Side-chain swaps in a nanobody against an XRE family regulator

The target was an XRE family transcriptional regulator from Enterobacterales, or possibly one domain of it. The site was a largely helical surface mixing hydrophobic and charged side chains, with a few loop residues.

Target sequence: MTGYELRLWRKGMNWSSDRAAEELGVSLRTWKVYEKSEKVSRVVELATVTLSIAAAVPSFGHRKTTKEKIITMIQTLTGAAGLIGRR

Starting nanobody: DVQLVESGGGLVQAGGSLRLSCAASGFSDLFPAMYWGRQAPGKGREWVSGINVTPGGTAYASSVKGRFTISRDNAKNTLYLQMNNLKPEDTALYYCARGPTFFDVHAYWGQGTQVTVSS

Computed backbone of the complex, before any changes:
Amino acid sequence: MTGYELRLWRKGMNWSSDRAAEELGVSLRTWKVYEKSEKVSRVVELATVTLSIAAAVPSFGHRKTTKEKIITMIQTLTGAAGLIGRR
Amino acid sequence: DVQLVESGGGLVQAGGSLRLSCAASGFSDLFPAMYWGRQAPGKGREWVSGINVTPGGTAYASSVKGRFTISRDNAKNTLYLQMNNLKPEDTALYYCARGPTFFDVHAYWGQGTQVTVSS
Repeated sequence: MTGYELRLWRKGMNWSSDRAAEELGVSLRTWKVYEKSEKVSRVVELATVTLSIAAAVPSFGHRKTTKEKIITMIQTLTGAAGLIGRR
Repeated sequence: DVQLVESGGGLVQAGGSLRLSCAASGFSDLFPAMYWGRQAPGKGREWVSGINVTPGGTAYASSVKGRFTISRDNAKNTLYLQMNNLKPEDTALYYCARGPTFFDVHAYWGQGTQVTVSS
């Protein structure tokens, strides 16, 4: 994950740089360094996966949302980021 | 079962316009973000524009802002990219993607539609 991709992810969350720094528990200065980096640390990448899932939680209770859809969404994000070992 | 199919590419003169379409099928509402990327010959992938219903918003790469407009038809599950004032540097394979956020290196991607802008 590049710093440019991290900036795009933050914009997709509809967050300011201040909000994103707060959510990661880092200073605004540190966050701005992340967005300018060629590559962010794995810790930062994993934080984006966690925050993306957390942002989706309100939708899990919708009438049309099944447990299979929730499992697939979580597996796609966590498996693709390498959080769970290869099968 | 997920599928993304791009169309609307072609050859156009500089200053011209094209409208790209992307038909999405098999996706759940848990994948609310759709976006366009492009890849020019011999270059890496470039993010172009994205639209997200939840949380809401649109975004554009600085190179296309003011010239390109992203939109989506939720009833048809179709993403659009209106491209105006096209430049030779816009020549690329354009592909759509769908994921949980505007950009996820692990999002689903289509196969692409070619756009060629002649001088």

All structures and outcomes here were computed, so the effects on binding, however plausible, remain unmeasured predictions. Numbering is sequential along each chain and follows no antibody scheme. At each step, a script made swaps in the nanobody's binding loops (CDR1, CDR2 and CDR3), working from the best design so far, the incumbent.

The first step put asparagine in place of Phe31 in CDR1 and tyrosine in place of Val105 in CDR3. Neither old residue had assignable contacts, since the starting design could not be placed reliably on the target. Predicted affinity was lower, and the start remained the incumbent. The variant's placement was also uncertain, leaving no structural explanation.

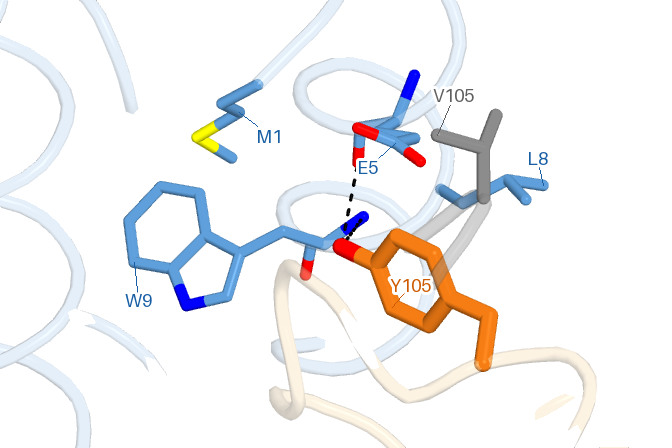
Tyrosine (orange) in place of Val105 (gray), with target Glu5, Leu8 and Trp9 (blue) and the old binder laid onto the new pose. Each close-up shows one of several predicted models, with close polar atoms joined by dashes; the text counts only contacts that most of the models share.

In CDR2 came glutamine in place of Pro55 and asparagine in place of Gly57, again with no known partners beforehand. This design was predicted to bind far more tightly and became the incumbent. It had a defined pose, in which both new side chains lay against target Asn14 and Asn57 hydrogen-bonded to the backbone of target Lys11. Amides suit such a polar patch and may have anchored the loop, though the credit could not be divided.

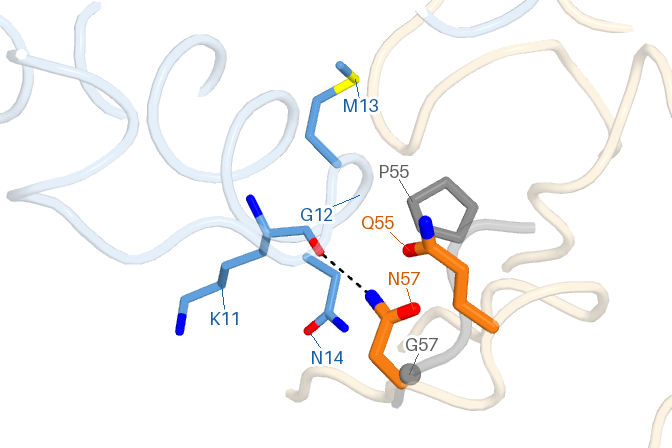
Glutamine in place of Pro55 and asparagine in place of Gly57, with target Lys11 through Asn14.

Next came tyrosine in place of Asp29 and valine in place of Phe31. In CDR1, the aspartate had hydrogen-bonded to target His62, while the phenyl ring rested on target Thr72 and Met73. Predicted affinity was far lower, and both swaps were dropped. No reliable pose remained, perhaps because a short polar partner and a broad hydrophobic face were removed together.

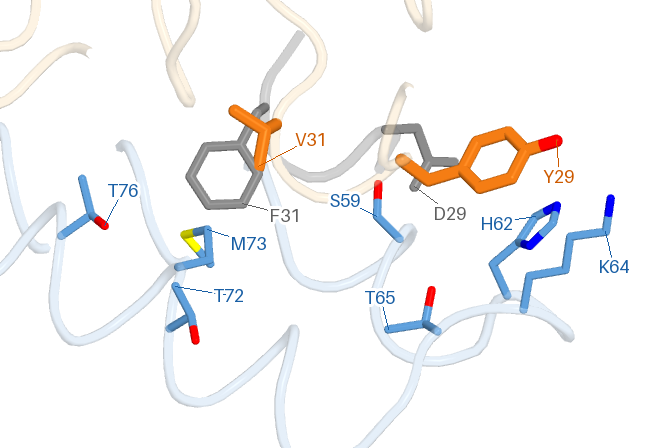
Tyrosine in place of Asp29 and valine in place of Phe31, with target His62, Thr72 and Met73.

Isoleucine in place of Asp29, the partner of target His62, was paired with methionine in place of Leu30, which nestled among target Ser59, Phe60, Thr65, Lys69, Ile70 and Met73. The variant was predicted to bind much more weakly, so the incumbent stood. Its position became uncertain. Isoleucine's side chain cannot hydrogen-bond, and flexible methionine may have fitted the pocket less well than branched leucine.

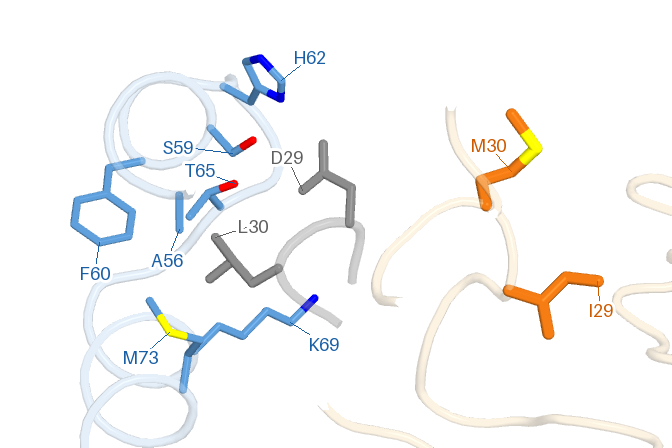
Methionine in place of Leu30 and isoleucine in place of Asp29, laid onto the earlier pose, with target Phe60, His62 and Met73.

In CDR3, tyrosine went in place of Phe103, which touched target Glu5, and alanine in place of His106, which touched target Gly79. Predicted affinity was higher, and both swaps were carried forward. Tyr103 reached target Met1, Leu8 and Trp9 as well as Glu5, while Ala106 grazed target Thr76. The ring's wider contact may have outweighed binder Thr101 parting from target Trp9, although removing histidine's bulk could also have helped.

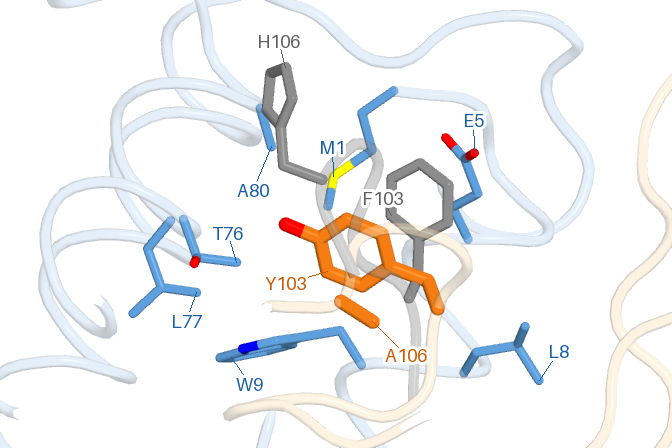
Tyrosine in place of Phe103 and alanine in place of His106, with target Glu5, Leu8, Trp9 and Thr76.

The next step set tyrosine in place of Ser28, a CDR1 neighbor of target Lys64, and glutamate in place of Asn57, the link to target Lys11 and Asn14. It was set aside with far lower predicted affinity. The complex could no longer be modelled with confidence. One possible cause was that glutamate, unlike asparagine, cannot donate a hydrogen bond to a backbone carbonyl.

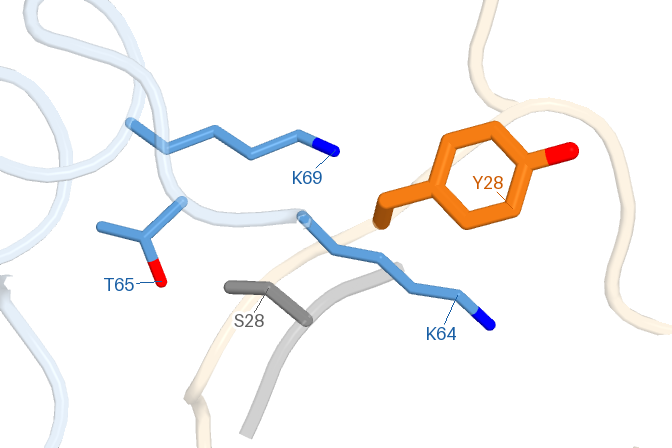
Tyrosine in place of Ser28, laid onto the earlier pose, with target Lys64, Thr65 and Lys69.

Serine in place of Gln55 arrived with two CDR3 swaps, proline in place of Asp104 and glutamate in place of Val105. The glutamine had by then hydrogen-bonded to target Asn14, the aspartate had no consistent partner, and the valine lay on target Thr76 and Ala80. Predicted to bind more tightly, this design became the incumbent. Ser55 only brushed target Asn14, and Pro104 met target Glu5. Binder Ser28, Thr101 and Ala106 gained packing on target Lys69, Trp9 and Thr76 respectively, while Tyr103 left target Leu8 and Trp9. Proline may have stiffened the loop usefully, but Glu105 sat near the like charge of target Glu5, a contact that did not explain the gain.

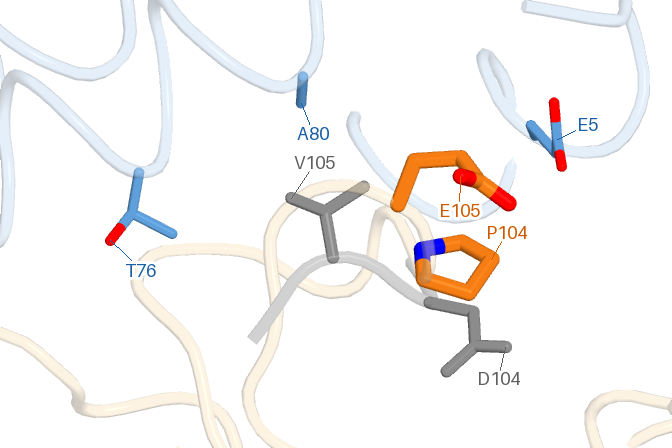
Glutamate in place of Val105 and proline in place of Asp104, with target Glu5, Thr76 and Ala80.

Phenylalanine was then tried in place of both Leu30, in the pocket by target Phe60, and Asn57, bonded to the target's Lys11 backbone. Predicted affinity fell sharply, and the incumbent stayed. Phe30 kept leucine's neighbors and added target Ala56, but binder Asp29 lost its bond to target His62, and Ala106 left target Thr76 and Leu77. Phe57 leaned on target Lys11 without a hydrogen bond. Extra hydrophobic surface apparently could not repay these losses.

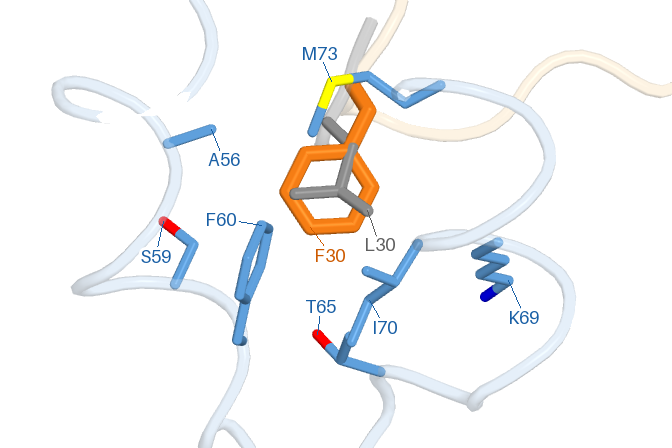
Phenylalanine in place of Leu30, with target Ala56, Phe60, Ile70 and Met73.

Another step combined histidine in place of Asp29, valine in place of Phe31 and glutamate in place of Asn57. These had held, respectively, target His62, the patch of Thr72, Met73 and Thr76, and Lys11 with Asn14. The variant was predicted to bind far more weakly and was discarded. It had no dependable pose, plausibly because CDR1 and CDR2 lost footholds at once.

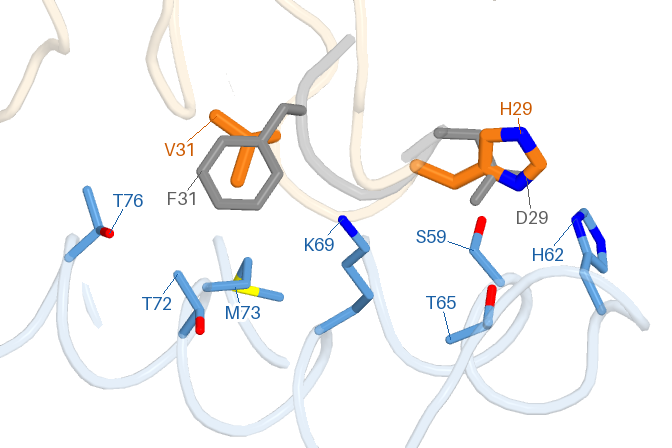
Valine in place of Phe31 and histidine in place of Asp29, laid onto the earlier pose, with target His62, Thr72, Met73 and Thr76.

Within CDR1, isoleucine went in place of Gly26, whose backbone hydrogen-bonded to target Lys69, and leucine in place of Phe31, which covered target Thr72, Met73 and Thr76. Lower predicted affinity left the incumbent unchanged. Ile26 scarcely reached target Lys69, and Leu31 found no lasting contact. Binder Tyr108 picked up target Thr72 and Thr76, seemingly too little to replace the ring and the backbone bond.

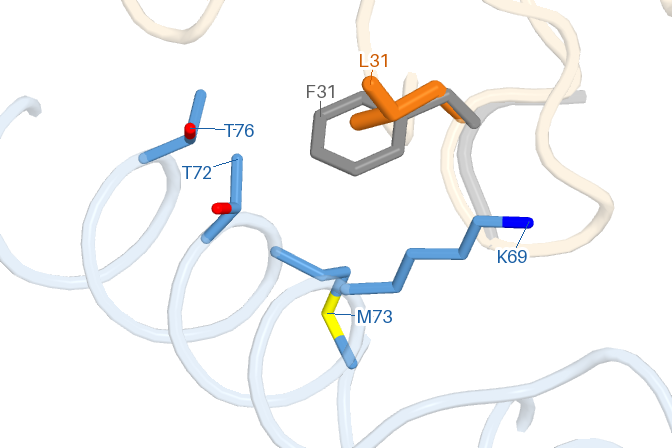
Leucine in place of Phe31, with target Lys69, Thr72, Met73 and Thr76.

CDR2 then received glutamine in place of Asn52 and aspartate in place of Asn57. The asparagines had bonded to the target backbone at Gly12 and Lys11 respectively. This design was predicted to bind more weakly and was not kept. Both bonds vanished, leaving Gln52 against target Asn14 and Asp57 just skimming it. Despite a new salt bridge from binder Asp1 to target Lys69, the result suggested that this patch was sensitive to side-chain length or to the loss of a hydrogen-bond donor.

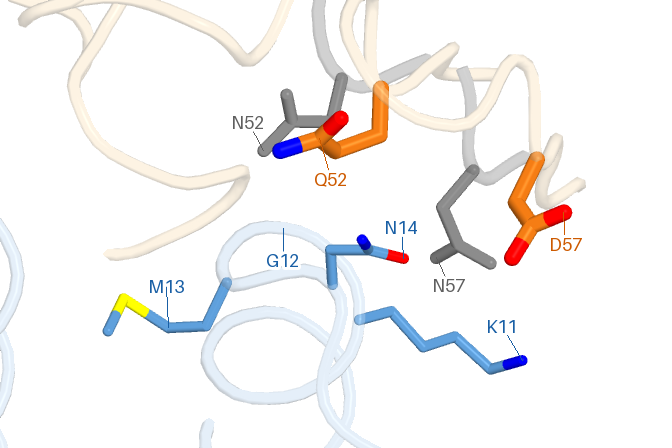
Glutamine in place of Asn52 and aspartate in place of Asn57, with target Lys11 through Asn14.

Valine in place of Pro100 accompanied leucine in place of Glu105. In CDR3, the proline had sat on target Met73, Thr76 and Leu77, and the glutamate near target Glu5. Predicted affinity was lower, so the incumbent held. Val100 missed target Thr76, Leu105 hardly met target Ala80, and binder Ala106 lost its packing. Any relief of charge repulsion was probably outweighed by a poorer fit of the loop.

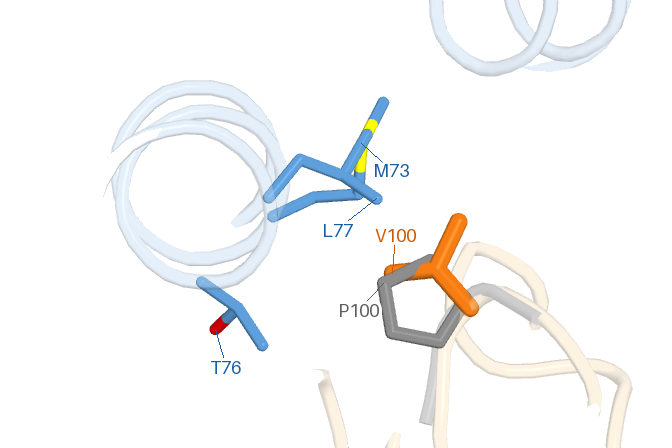
Valine in place of Pro100, with target Met73, Thr76 and Leu77.

Also in CDR3, leucine went in place of Thr101, which touched target Trp9, and tryptophan in place of Phe102, which lay across target Leu8, Lys11 and Gly12. The pair was predicted to bind more weakly and was dropped. Trp102 kept the same partners, but Leu101 moved to target Gly12 and Met13, and binder Asn52 lost its bond to that glycine. The larger residues may have crowded CDR2.

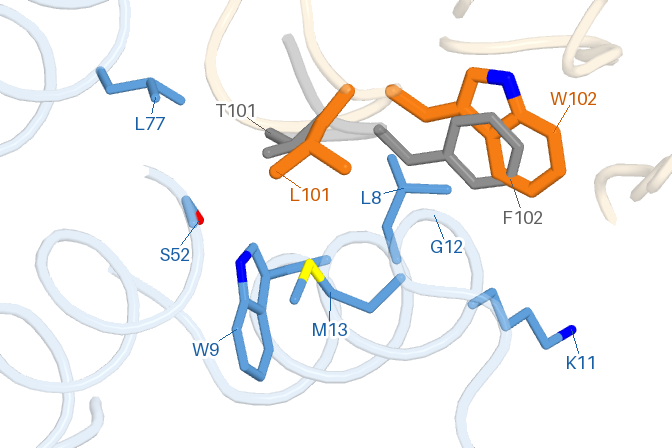
Tryptophan in place of Phe102 and leucine in place of Thr101, with target Leu8, Trp9, Lys11, Gly12 and Met13.

The following step placed asparagine in place of Ser55, glutamate in place of Pro104 and leucine in place of Glu105. The serine had brushed target Asn14, the proline had rested on target Glu5, and the old glutamate had sat near that same acid. Predicted affinity came out lower, and the incumbent remained. Asn55 settled against target Asn14 and Leu105 against target Thr76, Leu77 and Ala80, while Glu104 had no stable partner. Binder Asn57 and Ala106 lost packing on those same patches, so the new contacts may merely have displaced old ones as proline's rigidity was lost.

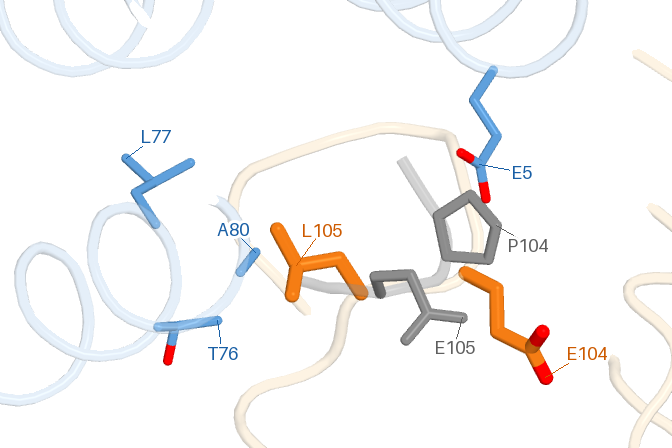
Leucine in place of Glu105 and glutamate in place of Pro104, with target Glu5, Thr76, Leu77 and Ala80.

Glycine in place of Ala59, a CDR2 contact of target Lys11, came with isoleucine in place of Thr101, beside target Trp9. Predicted affinity was much lower, and neither swap was kept. Gly59 lost touch with the target, while Ile101 retained target Trp9 and added Leu77. The hydrogen bonds from binder Asp29 and Asn52 both disappeared, suggesting a shift across the interface.

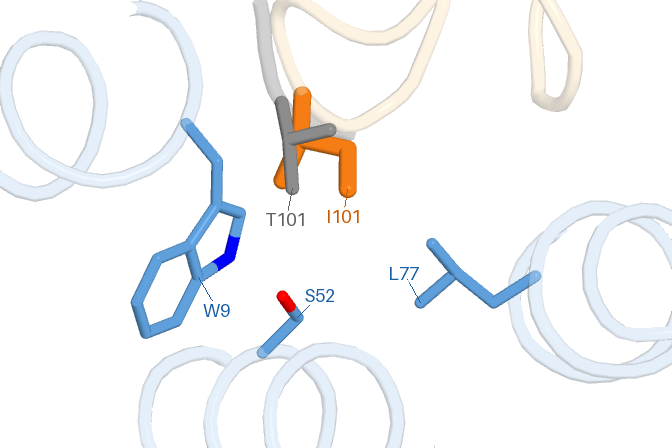
Isoleucine in place of Thr101, with target Trp9, Ser52 and Leu77.

All three loops changed with methionine in place of Phe31, arginine in place of Asn57 and glycine in place of Phe102. The rings had covered the patches around target Met73 and Leu8, and the amide had bonded to target Lys11. The design was predicted to bind far more weakly, leaving the incumbent in place. No trustworthy pose emerged. Losing both rings probably cost much buried surface, and arginine may have been repelled by target Lys11.

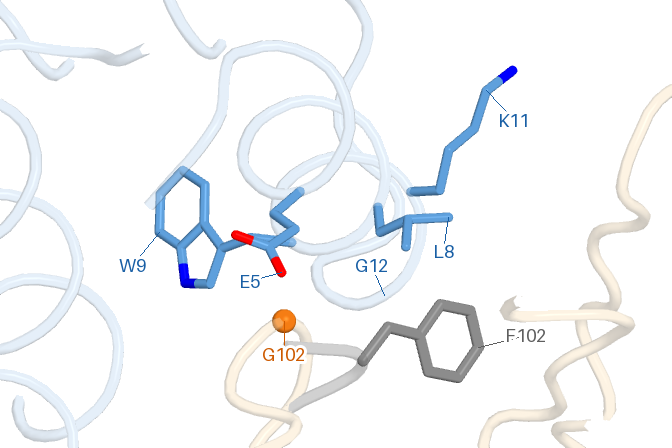
Glycine in place of Phe102, laid onto the earlier pose, with target Leu8, Lys11 and Gly12.

Phenylalanine next went in place of Leu30, in the pocket by target Phe60, and in place of Tyr103, which touched target Met1 and Glu5. Far lower predicted affinity ruled the variant out. Phe103 kept tyrosine's partners, while Phe30 again added target Ala56 as binder Asp29 lost target His62. Binder Pro104 and Ala106 also lost contacts. The recurring pattern suggested that a ring was too bulky at position 30, although that swap was never tested alone.

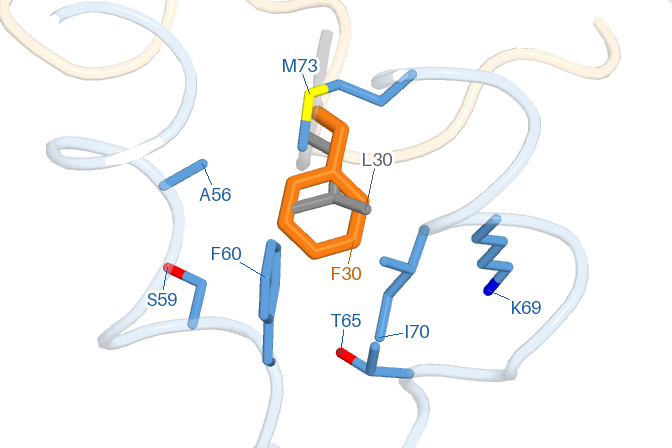
Phenylalanine in place of Leu30, with target Ala56, Ser59, Phe60 and Met73.

Tyrosine in place of Gly26 was combined with glutamine in place of Asn57, positions that had hydrogen-bonded to target Lys69 and Lys11 respectively. The variant was predicted to bind more weakly and was not adopted. Tyr26 made only glancing contact with target Lys69, and Gln57 kept target Asn14 but lost the backbone bond. Glycine may have permitted a particular backbone shape, and glutamine was perhaps too long to position its amide.

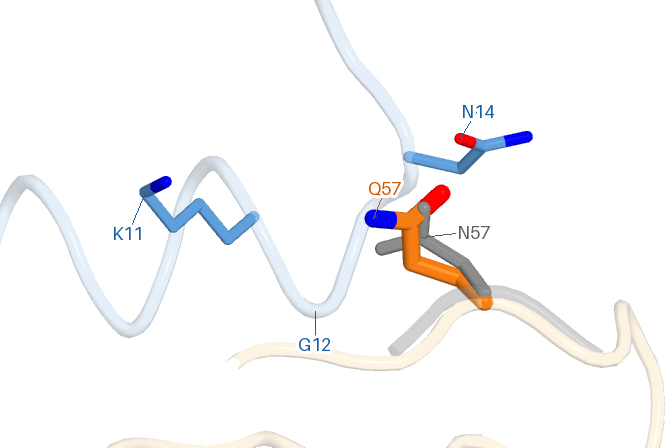
Glutamine in place of Asn57, with target Lys11, Gly12 and Asn14.

The best design overall came from the seventh step and differed from the start by Ser55, Asn57, Tyr103, Pro104, Glu105 and Ala106. It was predicted to bind far more tightly than the start, with moderate confidence in the modelled interface.

Final nanobody: DVQLVESGGGLVQAGGSLRLSCAASGFSDLFPAMYWGRQAPGKGREWVSGINVTSGNTAYASSVKGRFTISRDNAKNTLYLQMNNLKPEDTALYYCARGPTFYPEAAYWGQGTQVTVSS

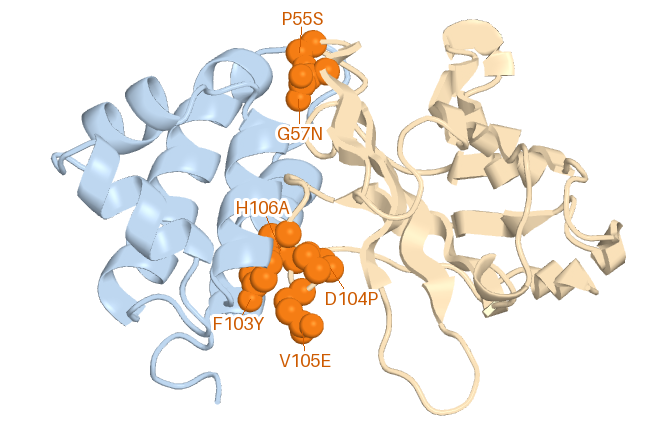
The whole final complex, with the target pale blue, the binder pale orange and side chains that differ from the start as orange spheres.

The predictions favored a binder that engaged this target with all three loops, though grouped swaps left each residue's role an inference. In CDR1, they favored Gly26 and Asp29 for hydrogen bonds to target Lys69 and His62, leucine at 30 for the pocket by target Phe60, and a phenyl ring at 31 over target Thr72, Met73 and Thr76. In CDR2, they favored short amides at 52 and 57 for the target backbone at Gly12 and Lys11, with alanine at 59. In CDR3, they favored compact Pro100 and Ala106 against target Thr76 and Leu77, small Thr101 by target Trp9, and aromatic residues at 102 and 103 followed by Pro104 along the target's first helix. Glu105 was tolerated, with no evidence that its charge helped. Designs fared worse in the predictions when they enlarged positions 26, 30 or 101, removed the rings at 31 or 102, or gave up the hydrogen bonds at 29, 52 or 57, even where new contacts appeared in exchange.